A lone tyrosine, the only one in its chain, lay on the last helix of the target, a phosphopantetheine-binding protein from an unclassified Streptomyces (possibly one domain of it). The binder was a 120-residue nanobody, numbered here sequentially rather than by an antibody scheme. All structures were computed, and every statement about binding rested on a prediction, not a measurement.

Target sequence: MAALDEITNVIAEIIEEFTGIPAADVDRNKAFSSDLGIDEPTKNEIVKGIEERCDVKIDGSDSKEFATVGDAVDHIYTHRN

Starting nanobody: QVQLQESGGGSVQAGGSLRLSCVASGSSIRIDDMDWYRQAPGKQRELVAGISDGGSTYYGDFVKGRFTISRDNAKNTVYLQMDSLKPEDTAVYYCAAVHILAPLDWERYWGHGTQVTVSS

In silico complex, binder last:
Amino acid sequence: MAALDEITNVIAEIIEEFTGIPAADVDRNKAFSSDLGIDEPTKNEIVKGIEERCDVKIDGSDSKEFATVGDAVDHIYTHRN
Amino acid sequence: QVQLQESGGGSVQAGGSLRLSCVASGSSIRIDDMDWYRQAPGKQRELVAGISDGGSTYYGDFVKGRFTISRDNAKNTVYLQMDSLKPEDTAVYYCAAVHILAPLDWERYWGHGTQVTVSS
């Protein structure tokens, strides 16, 4: 399984934990607000969960720019080494 | 150690095409993903495209169908076909190889980069 797919699956699980949206319904193309109905406070909690689960630090200026799940996935993939 | 050698960079006019190649050598470790990144002066390195050993592809949003990544596993080679090039595509393009060690634990190896310059 490609590293990007692994990160996507982890983020989908985190989103399910905070929102109840089934992980199977979450993919990289989903927008946090318009597709998933996730408000900024909830997105901030999801980002904190991502930082913990993926052992990564995500600056607030970067997470502010996450419009889609894929934005978060790509950020983690490129910055986690 | 995995060694990566890029080739195919150069100068081209806007609207033109280039094909980048990257050959991985020097190790018996499994290469799970091969990617292309780019970095323009004063900007952060950004993912352009990636391809898994099974052939699944992913592209940065700015690509908008203009680039195509492909891979020849027998040759440990990844390619980036770049069409409809724009001046904003000017950057050093880096090949990367990813070896997955464990869940959420991978090593990334980098090439030396190849310059792509697109003039208007």
């Amino acid at each position: 399984m490609a590293a990007l797919d692994e990160i996507t699956n982890v983020i989908a699980e985190i989103i399910e934990e905070f929102t109840g949206i089934p992980a199977a319904d979450v993919d990289r193309n989903k927008a946090f607000s318009s597709d998933l109905g996730i408000d900024e406070p909830t997105k901030n909690e999801i980002v904190k969960g991502i930082e913990e689960r993926c052992d990564v630090k995500i600056d607030g200026s970067d997470s502010k720019e996450f419009a889609t799940v894929g934005d978060a996935v790509d950020h983690i993939y490129t910055h986690r080494n | 150690q995995v060694q990566l050698q890029e080739s195919g960079g150069g100068s081209v006019q806007a609207g033109g095409s280039l094909r980048l190649s990257c050959v991985a050598s020097g190790s018996s470790i499994r290469i799970d993903d091969m990617d292309w990144y780019r970095q323009a002066p004063g900007k952060q390195r950004e993912l352009v495209a990636g391809i898994s050993d099974g052939g699944s592809t992913y592209y940065g949003d700015f690509v908008k169908g203009r680039f195509t990544i492909s891979r020849d596993n027998a040759k440990n080679t990844v390619y980036l076909q770049m069409d409809s090039l724009k001046p904003e595509d000017t950057a050093v393009y880096y090949c990367a190889a990813v070896h997955i060690l464990a869940p959420l634990d991978w090593e990334r190896y980098w090439g030396h980069g190849t310059q792509v310059t697109v003039s208007s």

That tyrosine, Tyr77, was met in the starting model by the binder's Asp35, framework Leu47, and CDR3 residues Trp106 and Arg108. Trp106 also lay against the target's Ala3, Ile7 and Arg80, while binder Asp33, Ile100 and Leu104 engaged the start of the first helix. Each design was built on the incumbent, the best sequence up to that point, and compared with it. All changes were in the binder.

Design 1, Asp35→Tyr, gave a predicted loss. This CDR1 aspartate had rested against the target's Tyr77 and hydrogen-bonded to it, whereas the variant could not be placed reliably on the target. A bulky ring probably could not substitute for a short carboxylate so close to another tyrosine.

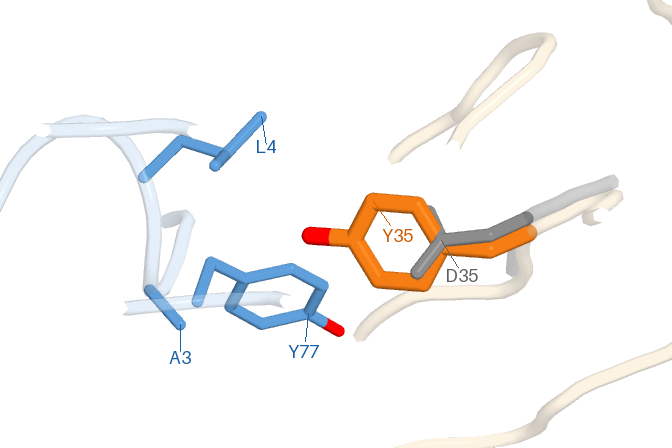
Asp35→Tyr near target Ala3, Leu4 and Tyr77, with the old side chain gray, the new one orange and target residues blue. In every panel, a dashed line is a polar contact in that particular model; some don't hold up in repeat predictions, and the text doesn't count them.

With Asp53→Glu, design 2 left predicted binding essentially unchanged. Neither acid made a persistent target contact from this CDR2 position, so the extra methylene presumably mattered little. The starting sequence remained the incumbent.

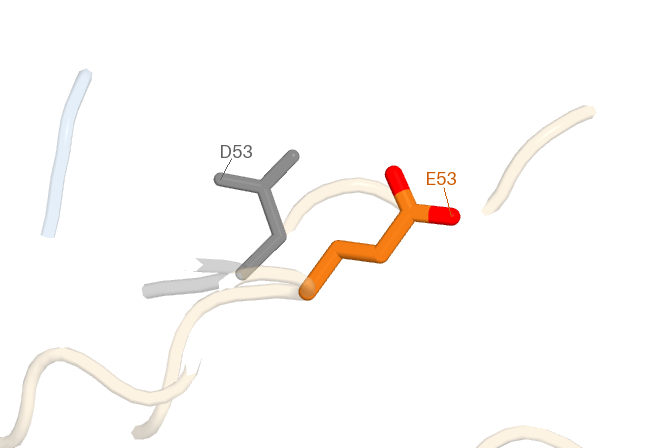
Asp53→Glu, with no target residue close enough to be drawn.

Design 3 combined Ile100→Leu + Leu104→Ala in CDR3, and predicted binding was about the same. Leu100 kept the contact with target Ala3 and added Ala2. Ala104 retained a backbone hydrogen bond to Arg80 but gave up the one to Glu6, along with the packing against Glu6 and Cys54. Binder Asp105 acquired a salt bridge to Arg80. These gains and losses may have cancelled, and neither change was kept.

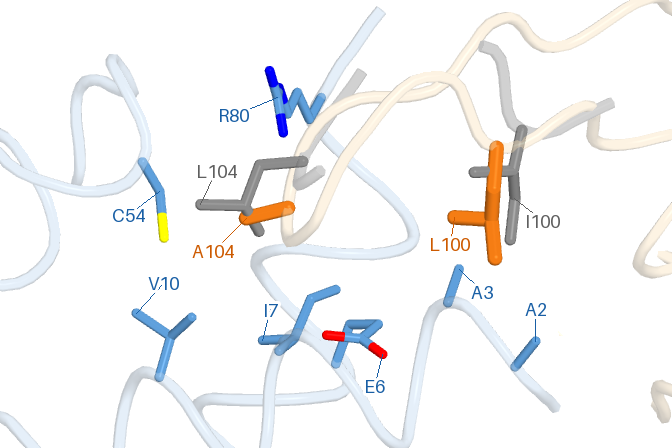
Ile100→Leu + Leu104→Ala, with target Ala2, Ala3, Glu6, Ile7, Val10, Cys54 and Arg80.

Leu104→Asp + Trp106→Glu + Arg108→Tyr, in design 4, produced a large predicted loss. No dependable binding mode remained. Two hydrophobic side chains, which had covered target Ala3, Ile7 and Cys54 among others, had become acids near the target's own Glu6, and the hydrogen bond from Arg108 to the Tyr77 backbone had lost its donor. Burying charge was a plausible cause, but the three changes were not separated.

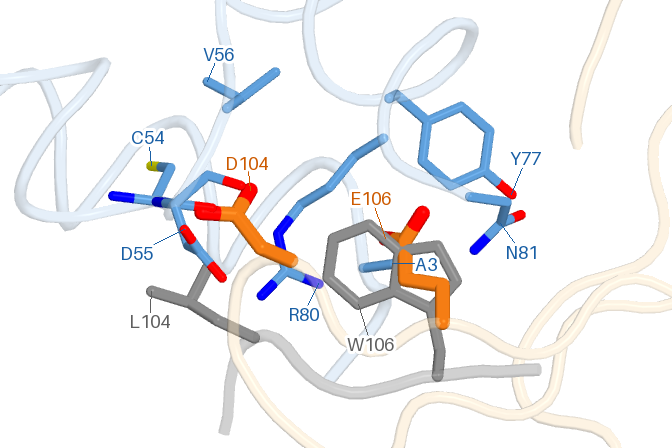
Leu104→Asp and Trp106→Glu laid onto the earlier design's pose, with target Ala3, Cys54, Asp55, Val56, Tyr77, Arg80 and Asn81.

In design 5, Ser52→Gly + Arg108→Phe improved predicted binding. Residue 52, in CDR2, only grazed target Ala2 in either form. Phe108 gave up the arginine's contacts with Tyr77 and lay against Arg80 and Asn81. Binder Asp33 and Asp35 both gained salt bridges to Arg80, and Leu47 reached Thr78, although packing was lost between Asp35 and Tyr77, Tyr37 and Thr78, and Tyr58 and Leu4. Removing the binder's positive charge may have let Arg80 settle beside the aspartates, though neither change was tested alone. Both entered the new incumbent.

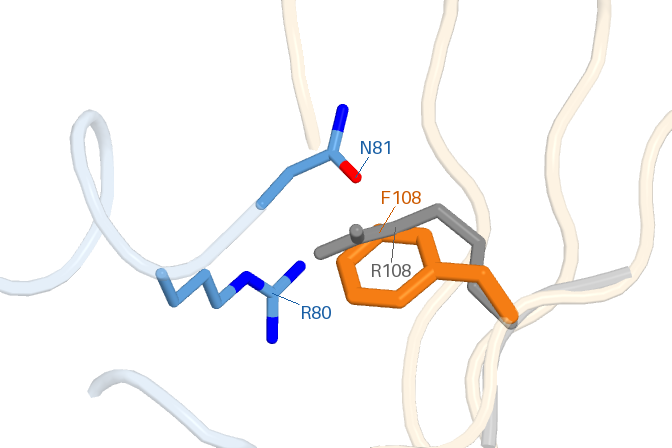
Arg108→Phe beside target Arg80 and Asn81, with the earlier binder laid onto this design's pose.

Design 6 carried Gly50→Arg, and predicted binding was sharply reduced. The CDR2 glycine had been just within reach of target Tyr77, and with arginine there the complex could not be modelled with confidence. The absence of a side chain probably left room that the target's ring needed.

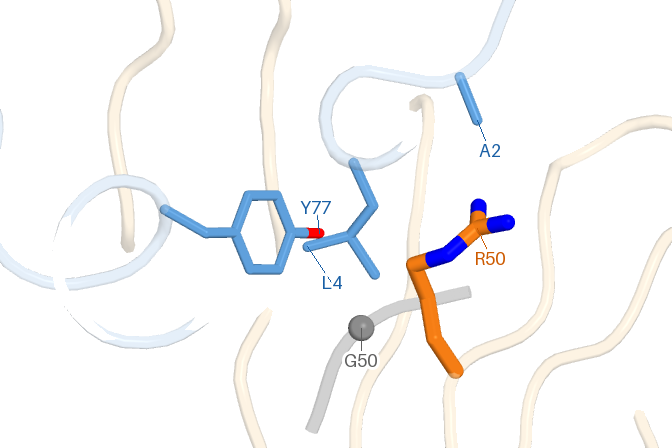
Gly50→Arg with target Ala2, Leu4 and Tyr77.

For design 7, Gly52→Pro + Tyr58→Thr + Leu104→Pro, the result was a large predicted loss. In the incumbent, Tyr58 lay over target Asp74, Tyr77 and Thr78, while Leu104 contacted Val10, Arg53 and Cys54 and bonded through its backbone to Glu6. The variant had no reliable placement. Threonine offered much less surface, and proline both restricts a backbone and lacks an amide hydrogen, so any of the three could have contributed.

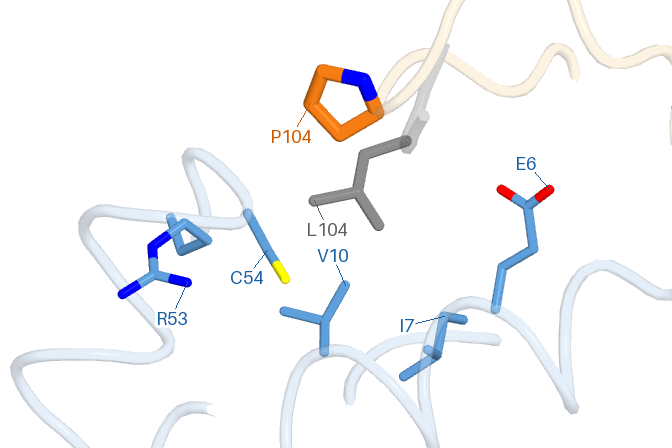
Leu104→Pro with target Glu6, Ile7, Val10, Arg53 and Cys54.

Predicted binding was reduced in design 8, Tyr58→Phe + Phe108→Leu, whose arrangement on the target was uncertain. Though conservative, the changes removed a hydroxyl near the target's polar Asp74 and Thr78 and a flat ring from beside Arg80 and Asn81. Either might have mattered, since aromatic faces pack well against arginine and amide groups.

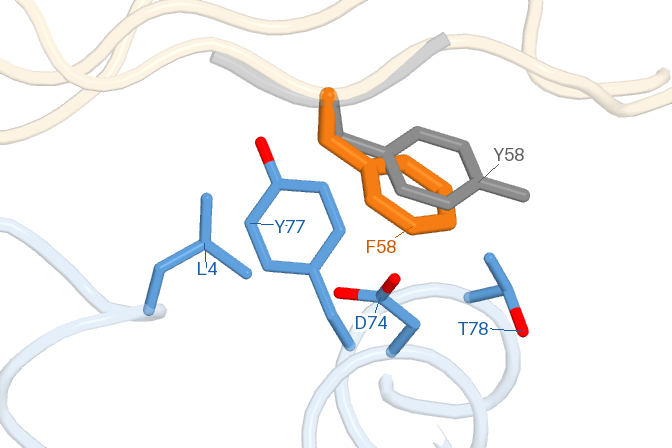
Tyr58→Phe laid onto the earlier design's pose, with target Leu4, Asp74, Tyr77 and Thr78.

Design 9, Ser56→Tyr, led to a predicted loss. The CDR2 serine had made only glancing contact with target Leu4 and Asp5, and the tyrosine variant yielded no trustworthy complex. Crowding at this edge was possible, but such faint contacts explained little.

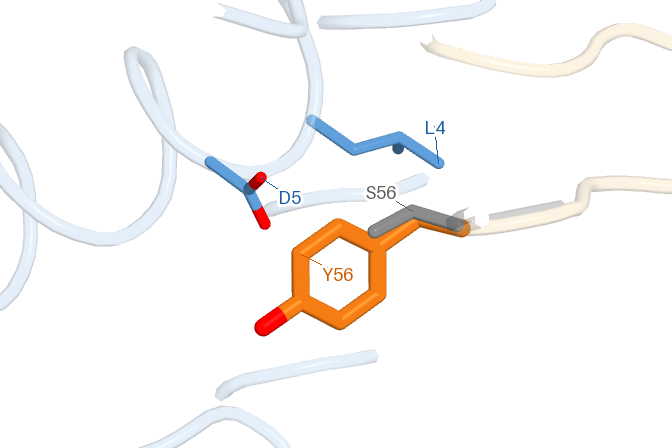
Ser56→Tyr laid onto the earlier design's pose, with target Leu4 and Asp5.

Gly52→Ser + Asp105→Thr, in design 10, greatly reduced predicted binding and left the pose unresolved. Gly52 had only brushed target Ala2, serine had occupied that position at the start, and Asp105 had no stable target contact in the incumbent. The contacts did not account for this result; an effect on loop shape or overall charge was conceivable.

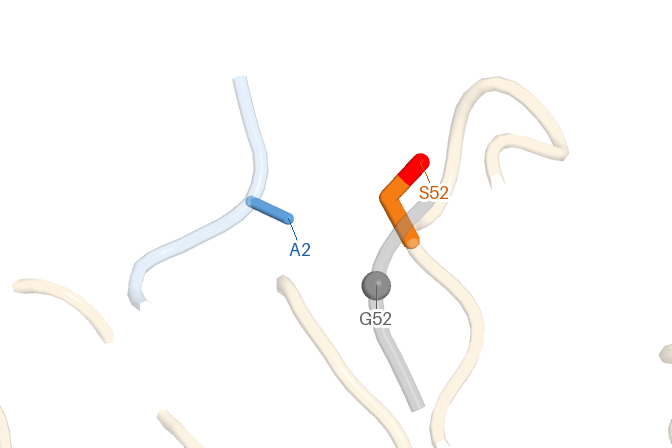
Gly52→Ser with target Ala2.

Design 11 made the single change Tyr58→His and gave a predicted gain. Histidine kept the contacts with target Asp74 and Tyr77, added Leu4, and formed a hydrogen bond to Thr78, which tyrosine had merely rested against. Binder Asp35 also regained its packing with Tyr77. The smaller polar ring apparently suited this mixed surface, and the design became the incumbent.

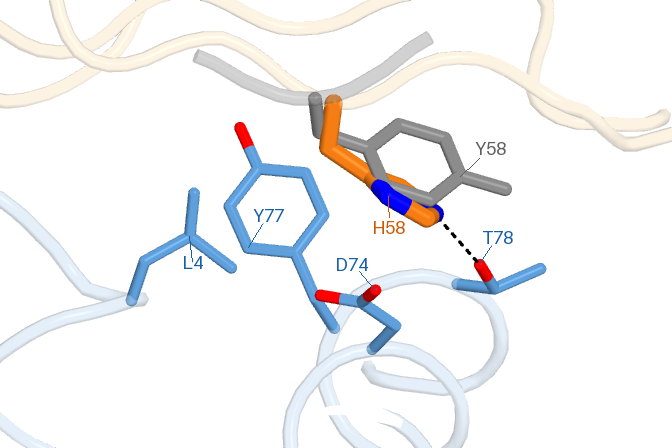
Tyr58→His with target Leu4, Asp74, Tyr77 and Thr78.

A large predicted loss followed Asp33→Leu + Val98→Trp + Leu104→Tyr in design 12. No convincing complex was obtained. Leucine could reproduce neither Asp33's hydrogen bond to the target's Ala3 backbone nor its salt bridge to Arg80. The other changes added bulk where Val98 had touched Arg80 and where Leu104 had fitted against Val10, Arg53 and Cys54. Lost polar pairing and crowding were both plausible.

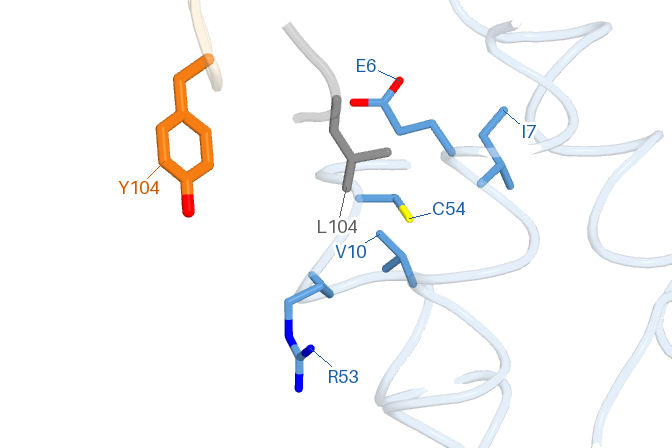
Leu104→Tyr laid onto the earlier design's pose, with target Glu6, Ile7, Val10, Arg53 and Cys54.

In design 13, Trp106→Asp alone caused a large predicted loss. The indole had hydrogen-bonded to target Glu6 and lain against Ile7 and Arg80. Aspartate formed a salt bridge with Arg80, but lost that packing and brought a negative charge close to Glu6. The binder shifted, gaining contacts with Met1 and Ala2 while losing others, including the bond from His58 to Thr78. The added ion pair evidently could not replace a large, mostly nonpolar ring.

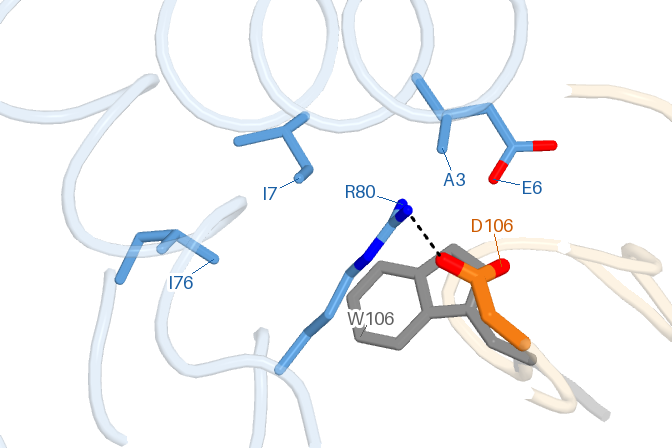
Trp106→Asp with target Ala3, Glu6, Ile7, Ile76 and Arg80.

Design 14, Asp32→Ser + Ser56→Asn + Trp106→His, showed much reduced predicted binding. Its position on the target was poorly defined. Asp32 had hydrogen-bonded to the backbone of target Met1, and Ser56 had skimmed Ala2 and Leu4. Histidine was probably too small to cover Ile7 and Arg80 as tryptophan had, consistent with design 13, though the accompanying changes prevented a firm assignment.

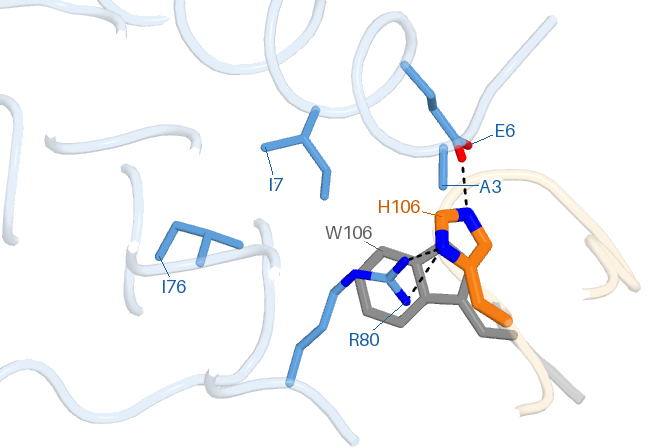
Trp106→His with target Ala3, Glu6, Ile7, Ile76 and Arg80.

With His58→Tyr + Pro103→Glu + Phe108→Met, design 15 gave a large predicted loss, and no reliable pose emerged. Tyrosine had been accommodated at position 58 before, so suspicion fell more on the other changes. Glutamate replaced a rigid CDR3 proline lying at the fringe of target Glu6, inviting repulsion, and methionine removed the ring beside Arg80 and Asn81.

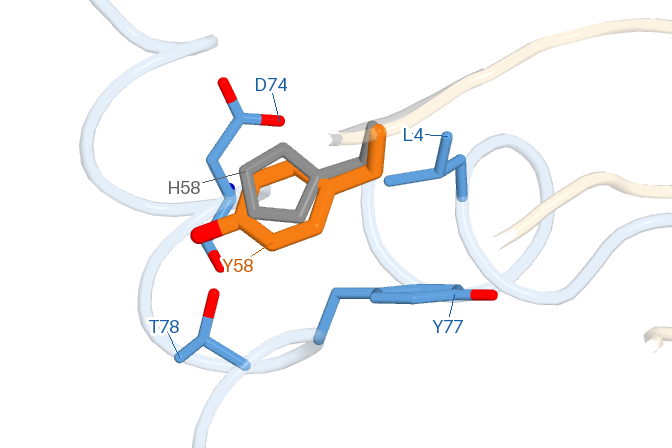
His58→Tyr laid onto the earlier design's pose, with target Leu4, Asp74, Tyr77 and Thr78.

Design 16 combined Arg30→Pro + His58→Tyr + Ile100→Arg, and predicted binding was improved. Residue 30, in CDR1, made no lasting target contact before or after. Tyr58 covered target Asp74, Tyr77 and Thr78, without histidine's hydrogen bond or Leu4 contact. Arg100 relinquished Ala3 but stayed against Glu6 and formed a salt bridge with it. Packing appeared between binder Asp32 and Met1, Asp33 and Ala2, and Trp106 and Ala3, and disappeared between Asp35 and Tyr77, Tyr37 and Asn81, and Val98 and Arg80. The new charge pair was the likeliest source of the gain, although it was not isolated. All three changes were retained.

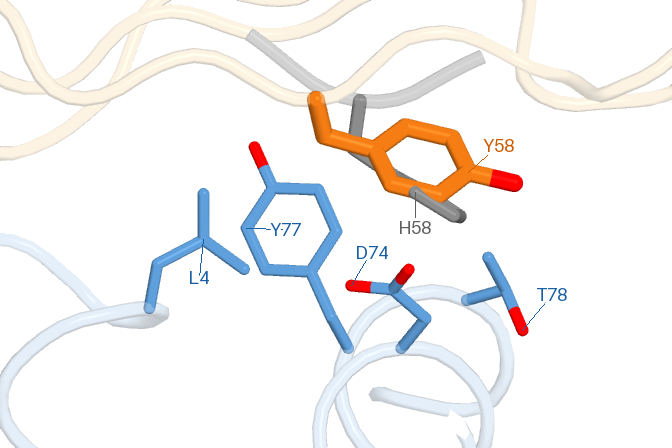
His58→Tyr with target Leu4, Asp74, Tyr77 and Thr78.

Design 16 was the best overall, with a confidently modelled interface and a large predicted gain over the start. It differed from the starting nanobody by Arg30→Pro + Ser52→Gly + Ile100→Arg + Arg108→Phe.

Final sequence: QVQLQESGGGSVQAGGSLRLSCVASGSSIPIDDMDWYRQAPGKQRELVAGIGDGGSTYYGDFVKGRFTISRDNAKNTVYLQMDSLKPEDTAVYYCAAVHRLAPLDWEFYWGHGTQVTVSS

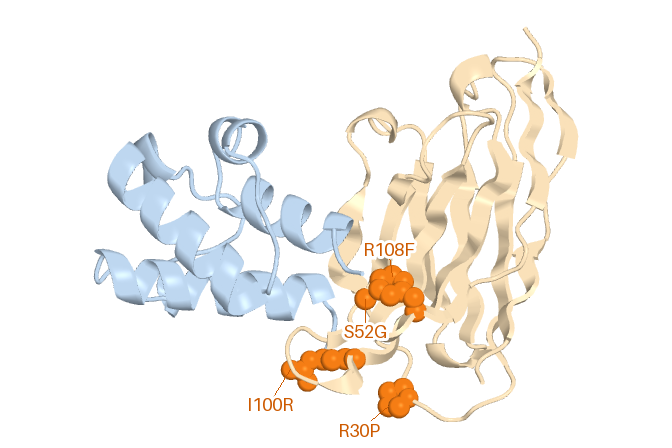
The whole final complex, with the target pale blue, the binder pale orange and side chains that differ from the start as orange spheres.

Taken together, the predictions favored a binder that surrounded the target's Tyr77 and Arg80 while also holding its first helix. Short acids at binder positions 33 and 35 paired with Arg80 and hydrogen-bonded to the Ala3 backbone and Tyr77, respectively, with Asp32 securing Met1. Leu47 and a ring bearing a polar group at 58, histidine or tyrosine, covered Tyr77 and Thr78. In CDR3, the preferred combination was tryptophan at 106 against Ala3, Ile7 and Arg80, phenylalanine at 108 against Arg80 and Asn81, arginine at 100 opposite Glu6, and leucine at 104 against Val10, Arg53 and Cys54, although alanine there was tolerated in one early design. Single changes argued against bulky residues at 35, 50 and 56 and an acid at 106. Less directly, combined changes argued against other acids near Glu6, proline or tyrosine at 104, and aliphatic replacements for the ring at 108.